The target is a salicylate carboxymethyltransferase-like protein from Pentapetalae, or possibly one domain of it: MRESLHFLHSSYSLHWLSQVPEQTENNKGNIYIASTSPPNVPKAYHSQFQRDFFTFLKCRTEEMVTGGRMVLTFMGRKSEDPTNKDGSNSKWELLAMALNDMVSKGLIKEEKMDSFNIPHYTPSLSEVKAEILEEGSFSIDRLEFSEISRTTYYNEYNHSEVSEIVANRIRAVAELLLVSHFGDGIIEEVFCKYKEILLEHISQDQMILEITNLIISVTKK

The starting binder is a 126-residue nanobody: QVQLVESGGGLVQAGGSLRLSCAASGRTFSSFYMGWFRQAPGKEREIVGAIEGLDDSTYYADSVRGRVTISRDYAQNTVYLQMNSLKPEDTAVYYCAASTKPGMFSPTRPKDYAYWGQGTQVTVSS

In silico complex, binder last:
């Protein structure tokens, strides 16, 4: 389908990386970027995003005609500092806490915990802008945040119900990653613990229910 | 092993509505995308719409935009396609599909989905 598309309109899976970033085995006790992550970890994640997004843009350029337009909506972050907590990275941090509970119980080896990282990344606006400009095929028509608060959606539910909904949502994307790395024997206990941790956190702070999306509109030069 | 089973198809008059369901089963299931595709006789399989697994963002093909809604029940591992204002040209076999690999991919391309249901027939009479 080379150069046959005049308009692409999609919510692509742009917050998933093609692979876990290399050289993140020193991210002890974490499964994503956290405030305790060594400085090489955020850099490795950013570099993997740069490669994947550059490749993505190249593929779209080959599919689109000059003057063709593309609108993308995907999960991002407001802070330029990827270690600042937000609704997205908090969900991963709390899952890491559940996994570390399994380590303390002897159900997961510490080495397996320390070497597990998820292939996820929520870029900032400036990071996305920089990659579009570096790739060079597109002019930027629109690049902004679209905030989605799930607090209103969850008003019909008590905190226990909300913690279960959030846990089930994370499980739907994460279970295969966890089974592939740790085996399936720990899955029920991990998510049982995760629900408990979510309930405690949600009872104290609603930030974990927030989602920040980026909206990007570009035109192929 | 993931198994996807569609239901809710059938015969409906033009202007009517149908709700399709796709139940996902299997001991281990993870999906970064769930999609609905359709294939009319003699045509290639085409996207109807998709829902992203982490943020529930949705995509709808232009031919159905405004007439369909995708939703997902994470507790039941079920995805729904609500179709309203149905037209004879919506007649097709409708397939549920799932992407289980991470990475940046197009929700519109069948090759980016690893698992497929057997399909359910929707027939819209004029």
């Amino acid at each position: 389908m080379r150069e046959s598309l005049h308009f692409l309109h999609s919510s692509y899976s742009l917050h998933w990386l093609s692979q876990v970033p290399e050289q993140t085995e020193n991210n002890k006790g974490n499964i994503y970027i956290a405030s305790t992550s060594p400085p090489n970890v955020p850099k490795a994640y950013h570099s993997q995003f740069q490669r994947d997004f550059f490749t993505f843009l190249k593929c779209r350029t080959e599919e689109m005609v000059t003057g063709g337009r593309m609108v993308l909506t995907f999960m991002g972050r407001k802070s330029e500092d990827p270690t600042n907590k937000d609704g997205s990275n908090s969900k991963w941090e709390l899952l890491a806490m559940a996994l570390n509970d399994m380590v303390s119980k002897g159900l997961i080896k510490e080495e397996k915990m320390d070497s597990f990282n998820i292939p996820h990344y929520t870029p900032s606006l400036s990071e996305v802008k920089a990659e579009i400009l570096e790739e060079g095929s597109f002019s930027i028509d629109r690049l902004e945040f679209s905030e989605i608060s799930r607090t209103t959606y969850y008003n019909e539910y008590n905190h226990s119900e909300v913690s279960e909904i959030v846990a089930n949502r994370i499980r739907a994307v994460a279970e295969l990653l966890l089974v592939s790395h740790f085996g399936d024997g720990i899955i029920e206990e991990v998510f049982c613990k995760y629900k408990e941790i979510l309930l405690e956190h949600i009872s104290q702070d609603q930030m974990i229910l927030e989602i920040t999306n980026l909206i990007i509109s570009v035109t192929k030069k | 092993q993931v198994q996807l089973v569609e239901s809710g198809g059938g015969l409906v008059q033009a202007g009517g509505s149908l709700r399709l369901s796709c139940a996902a089963s299997g001991r281990t299931f993870s999906s970064f995308y769930m999609g609905w595709f359709r294939q009319a006789p003699g045509k290639e399989r085409e996207i109807v719409g998709a829902i992203e697994g982490l943020d529930d963002s949705t995509y709808y093909a232009d031919s159905v935009r405004g007439r369909v809604t995708i939703s997902r029940d994470y507790a039941q591992n079920t995805v729904y396609l609500q179709m309203n204002s149905l037209k004879p040209e919506d007649t097709a076999v409708y397939y549920c599909a799932a992407s289980t690999k991470p990475g940046m991919f197009s929700p519109t391309r069948p090759k980016d989905y690893a698992y497929w249901g057997q399909g359910t027939q929707v027939t819209v009479s004029s």

The site comprises the target's His9–Ser18 loop, a helical stretch around Arg169–Leu177, and a largely aromatic patch around Phe53. Both chains are numbered sequentially, without an antibody scheme. All structures and binding effects here are computed rather than measured, and may be mistaken. Each trial modifies the current lead, initially the starting nanobody, and is compared with it.

## Trial 1: position 54

Mutating leucine 54 to tryptophan in CDR2 is predicted to impair binding. The leucine sits among the target's Trp16, Met75, Trp92 and Val173. Tryptophan keeps these neighbours and also reaches His120 and Ile170, so lost contacts cannot explain the result. Its rigid ring may fit this hydrophobic pocket less comfortably.

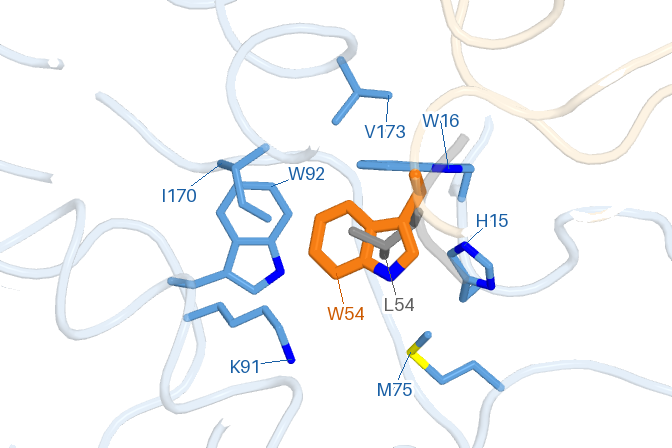
Leucine 54 (gray) to tryptophan (orange), with target residues in blue, including Trp16, Met75 and Trp92. These views use one predicted model apiece and draw its polar contacts as dashes; the text follows the consensus of the predictions, so the two can differ.

## Trial 2: position 29

Phenylalanine 29 to aspartate in CDR1 brings a large predicted loss. The phenylalanine only grazes the target's Glu175, yet the variant cannot be placed reliably on the target. The ring may support CDR1 from within, a role that a charged group would fill poorly.

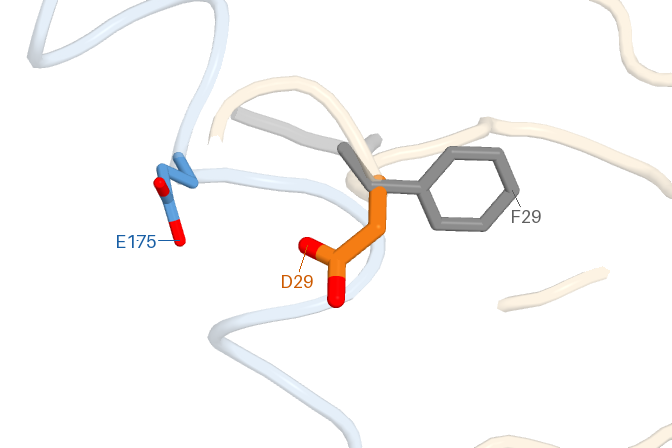
Phenylalanine 29 to aspartate, near target Glu175.

## Trial 3: positions 33 and 107

With tyrosine 33 to valine and proline 107 to isoleucine, computed binding goes down sharply. Both original residues, in CDR1 and CDR3 respectively, rest against the target's Tyr12, and the tyrosine also meets Ser13. The variant has no dependable binding geometry, and neither mutation can be blamed alone.

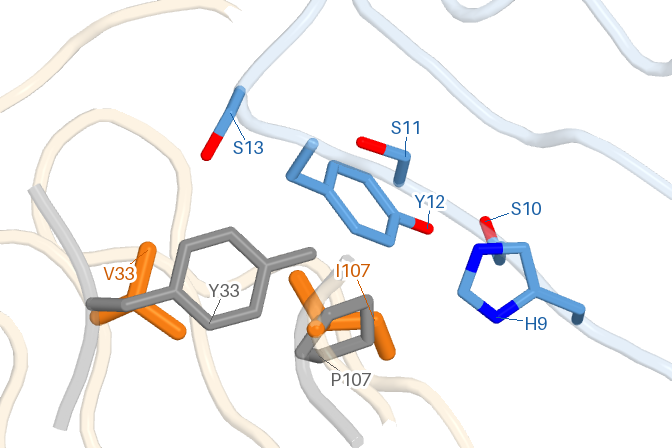
Tyrosine 33 to valine and proline 107 to isoleucine, beside target His9–Ser13.

## Trial 4: positions 53 and 59

Glycine 53 to aspartate with tyrosine 59 to isoleucine, both in CDR2, is strongly disfavored by the calculation. The glycine lies at the edge of target Arg169 and Val173, while the tyrosine leans on target Ser10. The variant's placement is uncertain, so a partly buried charge and lost aromatic packing are only possible causes.

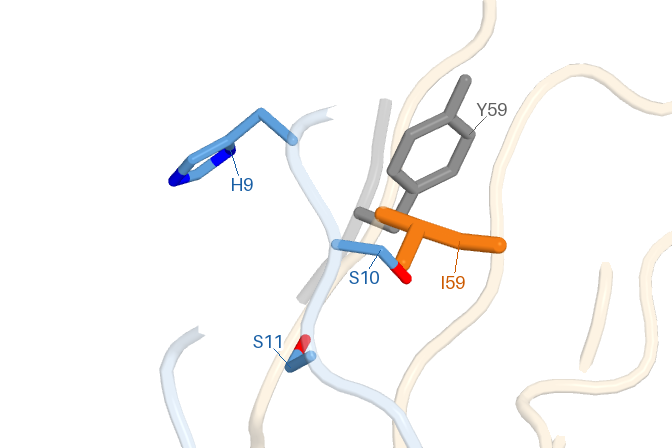
Tyrosine 59 to isoleucine, beside target His9, Ser10 and Ser11.

## Trial 5: position 30

Serine 30 to phenylalanine leaves computed binding about level and is not kept. This CDR1 serine hydrogen-bonds to the backbone of target Ala172 and Val173 and touches Leu176. Phenylalanine instead lies against Ala172 and Glu175, and that packing may offset the lost bonds.

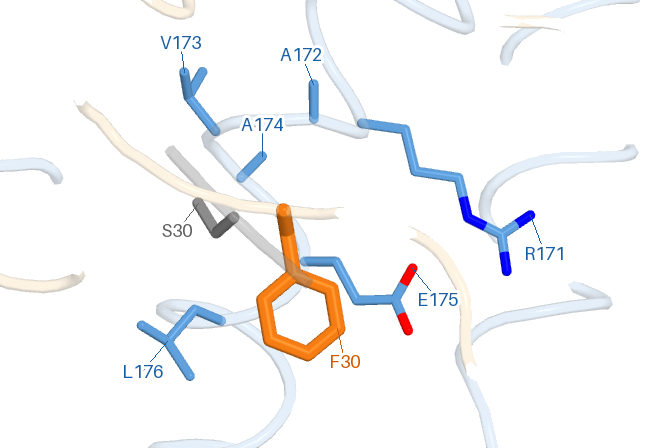
Serine 30 to phenylalanine, along target Arg171–Leu176.

## Trial 6: positions 31 and 109

The predicted effect of serine 31 to isoleucine plus arginine 109 to proline is strongly negative. In CDR1, Ser31 shares a backbone hydrogen bond with target Ala172. In CDR3, Arg109 forms a salt bridge with target Glu63, though close to the like-charged Arg60. No credible complex emerges for the variant. Proline removes the charge and may distort its loop, while isoleucine may crowd the target helix.

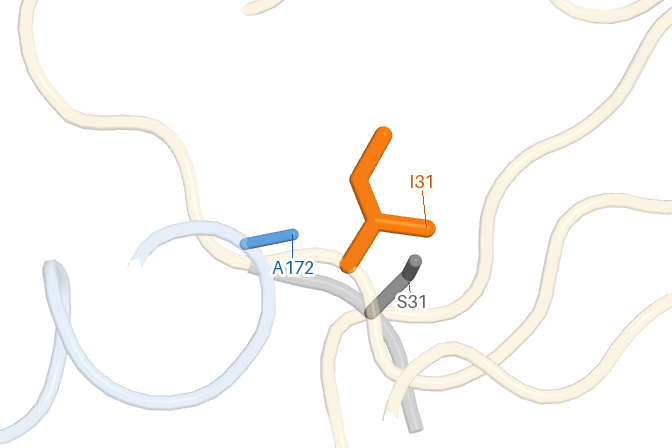
Serine 31 to isoleucine, next to target Ala172.

## Trial 7: positions 33 and 109

Tyrosine 33 to glutamate with arginine 109 to lysine is predicted to impair binding severely. The new contacts cannot be assigned with confidence. Lysine keeps the charge that pairs with target Glu63, so losing the ring against target Tyr12 and Ser13 seems the likelier cause, although no variant isolates it.

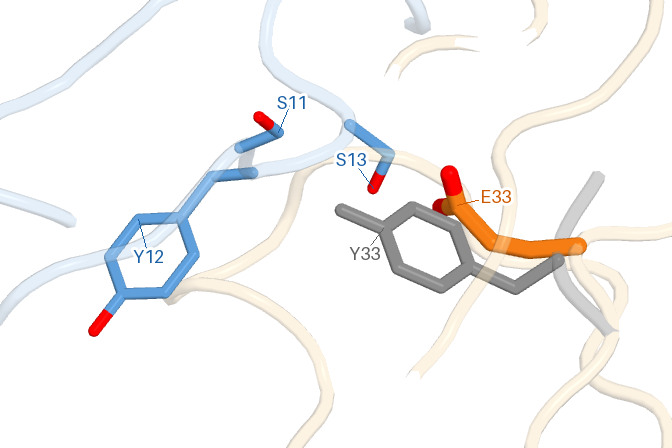
Tyrosine 33 to glutamate, overlaid on the earlier design's pose beside target Ser11, Tyr12 and Ser13.

## Trial 8: position 104

Computed binding goes down on mutating methionine 104 to threonine. From CDR3, methionine reaches among the target's Leu14, Phe49, Asp52, Phe53 and Phe56. Threonine makes no lasting contact, probably because it is too short and polar for this mostly hydrophobic pocket.

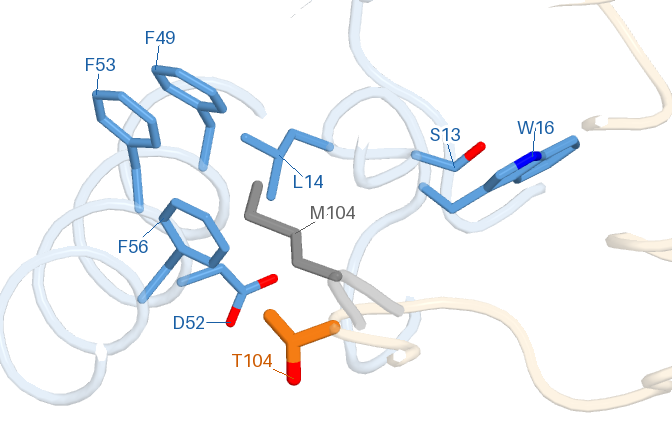
Methionine 104 to threonine, with target Leu14, Phe49, Phe53 and Phe56.

## Trial 9: position 52

Glutamate 52 to glutamine in CDR2 has a neutral predicted effect and is not adopted. Hydrogen bonds to target His15 and Trp16 give way to contact with Ser13. A salt bridge also appears between binder Arg27 and target Glu175, which may compensate.

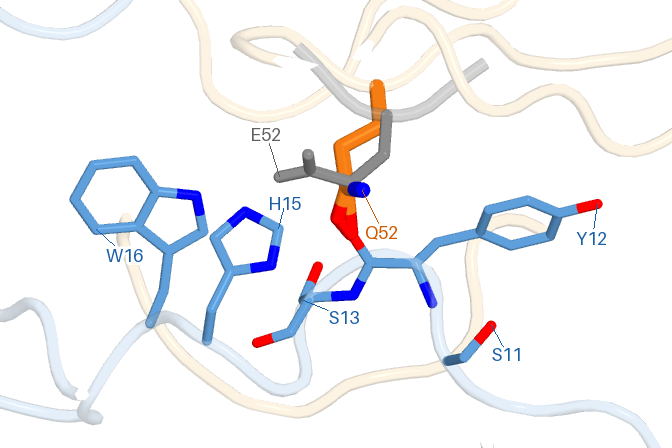
Glutamate 52 to glutamine, near target Ser13, His15 and Trp16.

## Trial 10: positions 32 and 55

Phenylalanine 32 to methionine with aspartate 55 to threonine makes little predicted difference, so the starting nanobody remains the current lead. In CDR1, methionine still meets target Trp16 and Val173 but loses Leu177. In CDR2, threonine loses target Met75, but its backbone still bonds to Arg150. The lost contacts appear dispensable here.

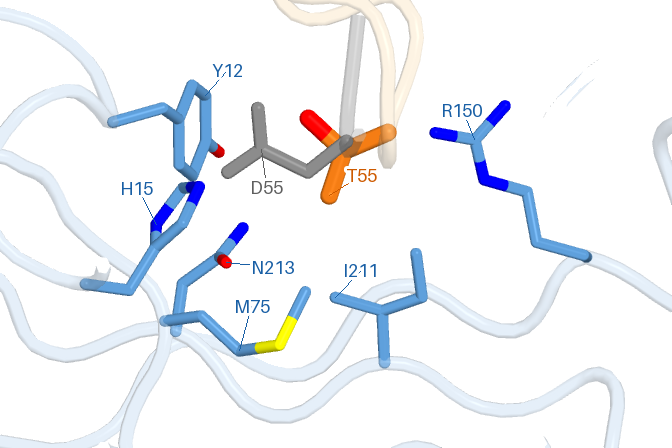
Aspartate 55 to threonine, with target His15, Met75 and Arg150.

## Trial 11: positions 53 and 107

Glycine 53 to threonine with proline 107 to valine yields a predicted gain, and both enter the current lead. Where glycine made only glancing contact, Thr53 rests on target Ala172 and Val173 and bonds through its backbone to Arg169. Binder Val107 exchanges contact with target Tyr12 for packing and a backbone-to-backbone hydrogen bond with Ser11. Valine has the amide hydrogen that proline lacks, which may enable this bond, but either mutation could account for the gain.

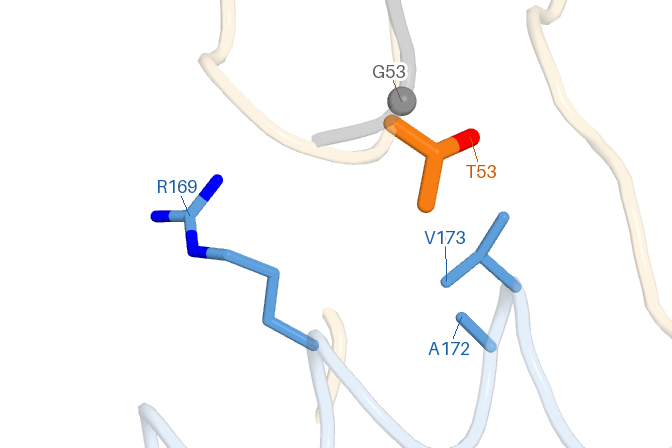
Glycine 53 to threonine, beside target Arg169, Ala172 and Val173.

## Trial 12: position 28

Threonine 28 to leucine is neither favored nor disfavored by the calculation, and the current lead stands. The threonine touches target Glu175, which leucine scarcely reaches. A larger hydrophobic group at this CDR1 position seems to offer little beside a charged neighbour.

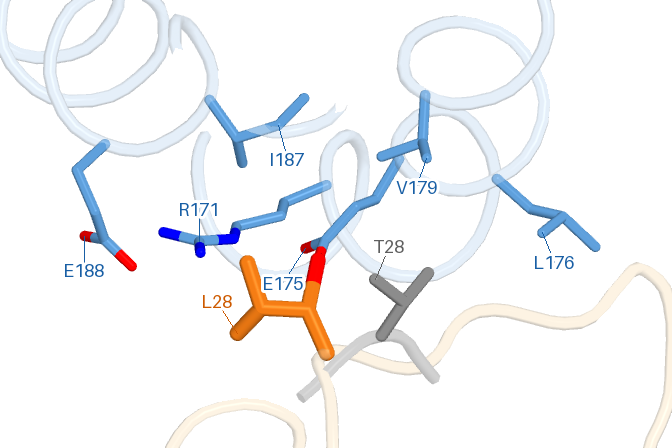
Threonine 28 to leucine, near target Glu175, Leu176 and Val179.

## Trial 13: position 53

Threonine 53 to glutamine is predicted to improve binding and is carried forward. Glutamine loses the backbone bond to target Arg169 and only brushes that residue, Ala172 and Val173, so its own contacts do not explain the gain. Nearby, binder Phe32 shifts from target Val173 to Leu176, and binder Leu54 picks up Val173. The benefit may come from this repacking.

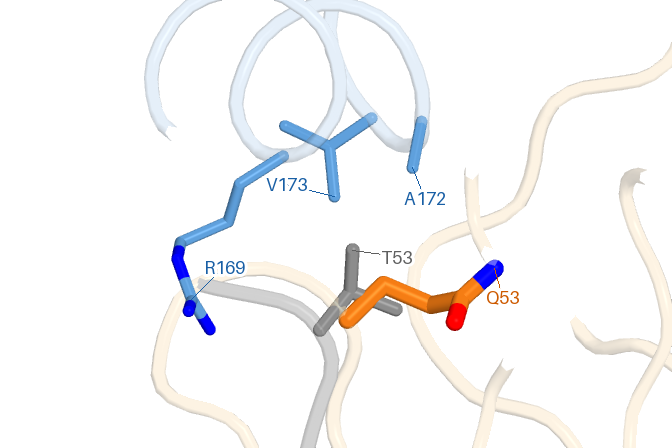
Threonine 53 to glutamine, beside target Arg169, Ala172 and Val173.

## Trial 14: positions 59 and 103

Tyrosine 59 to valine with glycine 103 to valine produces a large predicted loss. In the current lead, Tyr59 lies against target Ser11, and Gly103 in CDR3 shares a backbone hydrogen bond with target Leu17. The variant finds no convincing orientation. Branched valine may disturb a backbone shape that glycine permits, or the missing ring may matter.

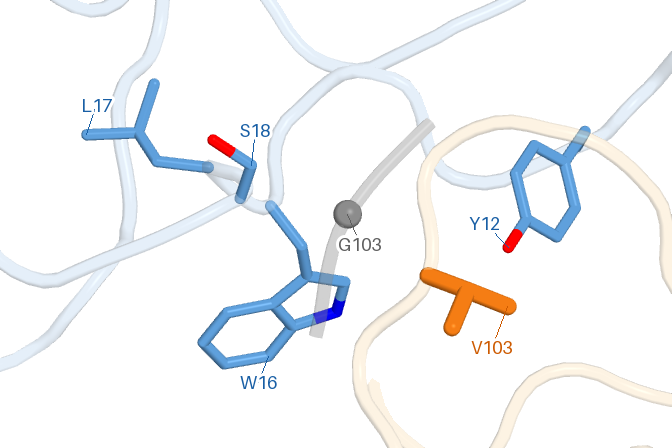
Glycine 103 to valine, with target Trp16, Leu17 and Ser18.

## Trial 15: positions 102 and 106

For proline 102 to isoleucine with serine 106 to tryptophan, both in CDR3, the predicted effect is strongly negative. Isoleucine keeps target Pro119 and adds Trp16, while tryptophan keeps target Tyr12 and adds packing and a hydrogen bond to the backbone of Ser11. Other contacts shift both ways: binder Tyr33 gains a bond to target Ser13, for example, while binder Ser30 loses one to Val173. These changes do not explain so large a loss, though the added bulk may strain CDR3.

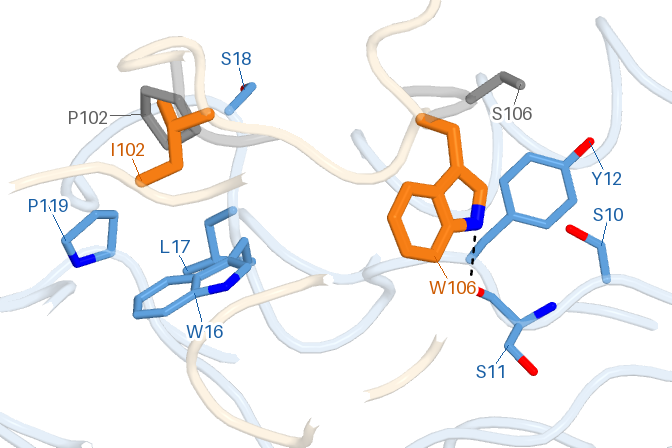
Proline 102 to isoleucine and serine 106 to tryptophan, with target Ser11, Tyr12, Trp16 and Pro119.

## Trial 16: positions 52 and 102

With glutamate 52 to alanine and proline 102 to serine, computed binding goes up, and both are kept. Alanine gives up the hydrogen bond to target Trp16 and most contact with His15, while position 102 moves from target Pro119 to Ser18. Binder Tyr33 gains hydrogen bonds to target Ser13 and His15, although binder Ser30 loses its bond to Val173. Alanine may make room for the tyrosine, or serine may relax CDR3, but their effects are not separated.

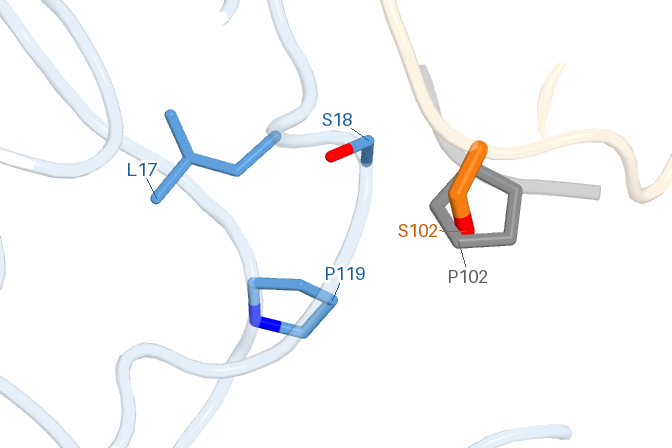
Proline 102 to serine, near target Leu17, Ser18 and Pro119.

## What the target asks of a binder

The best design carries Ala52, Gln53, Ser102 and Val107, and is predicted to bind far better than the start, with a confidently modelled interface: QVQLVESGGGLVQAGGSLRLSCAASGRTFSSFYMGWFRQAPGKEREIVGAIAQLDDSTYYADSVRGRVTISRDYAQNTVYLQMNSLKPEDTAVYYCAASTKSGMFSVTRPKDYAYWGQGTQVTVSS

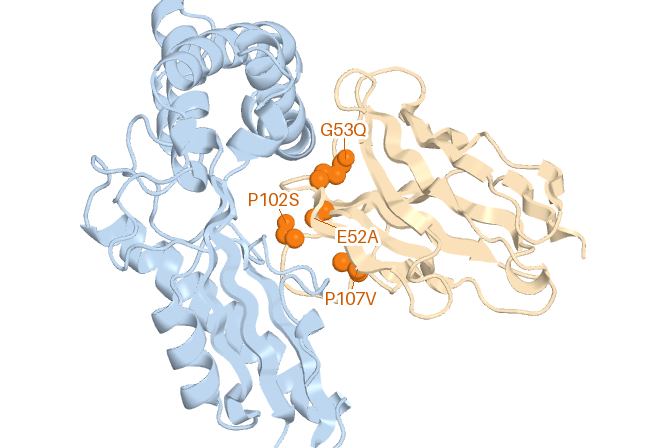
The final complex, with the target pale blue, the binder pale orange and the mutated side chains as orange spheres.

The predictions favor flexible hydrophobic anchors: methionine at binder position 104 for the target's phenylalanine-rich pocket, and leucine at 54 among target Trp16, Met75 and Trp92. Threonine at the first and tryptophan at the second are each disfavored. Along the target helix, the model relies on hydrogen bonds from binder Ser30 and Ser31, hydrophobic contact from Phe32, packing from framework Tyr74, and a salt bridge from Asp56 to target Arg169. At binder position 53, glutamine is preferred to threonine.

Along the target's His9–Ser18 loop, the predictions favor backbone pairing through binder Gly103, Phe105 and Val107, with the small residues Ala52 and Ser102 as a pair. They argue against aspartate in place of binder Phe29. They also suggest retaining the binder's Tyr33 and Tyr59 and avoiding extra bulk at 102, 103 and 106, although that evidence comes only from paired mutations.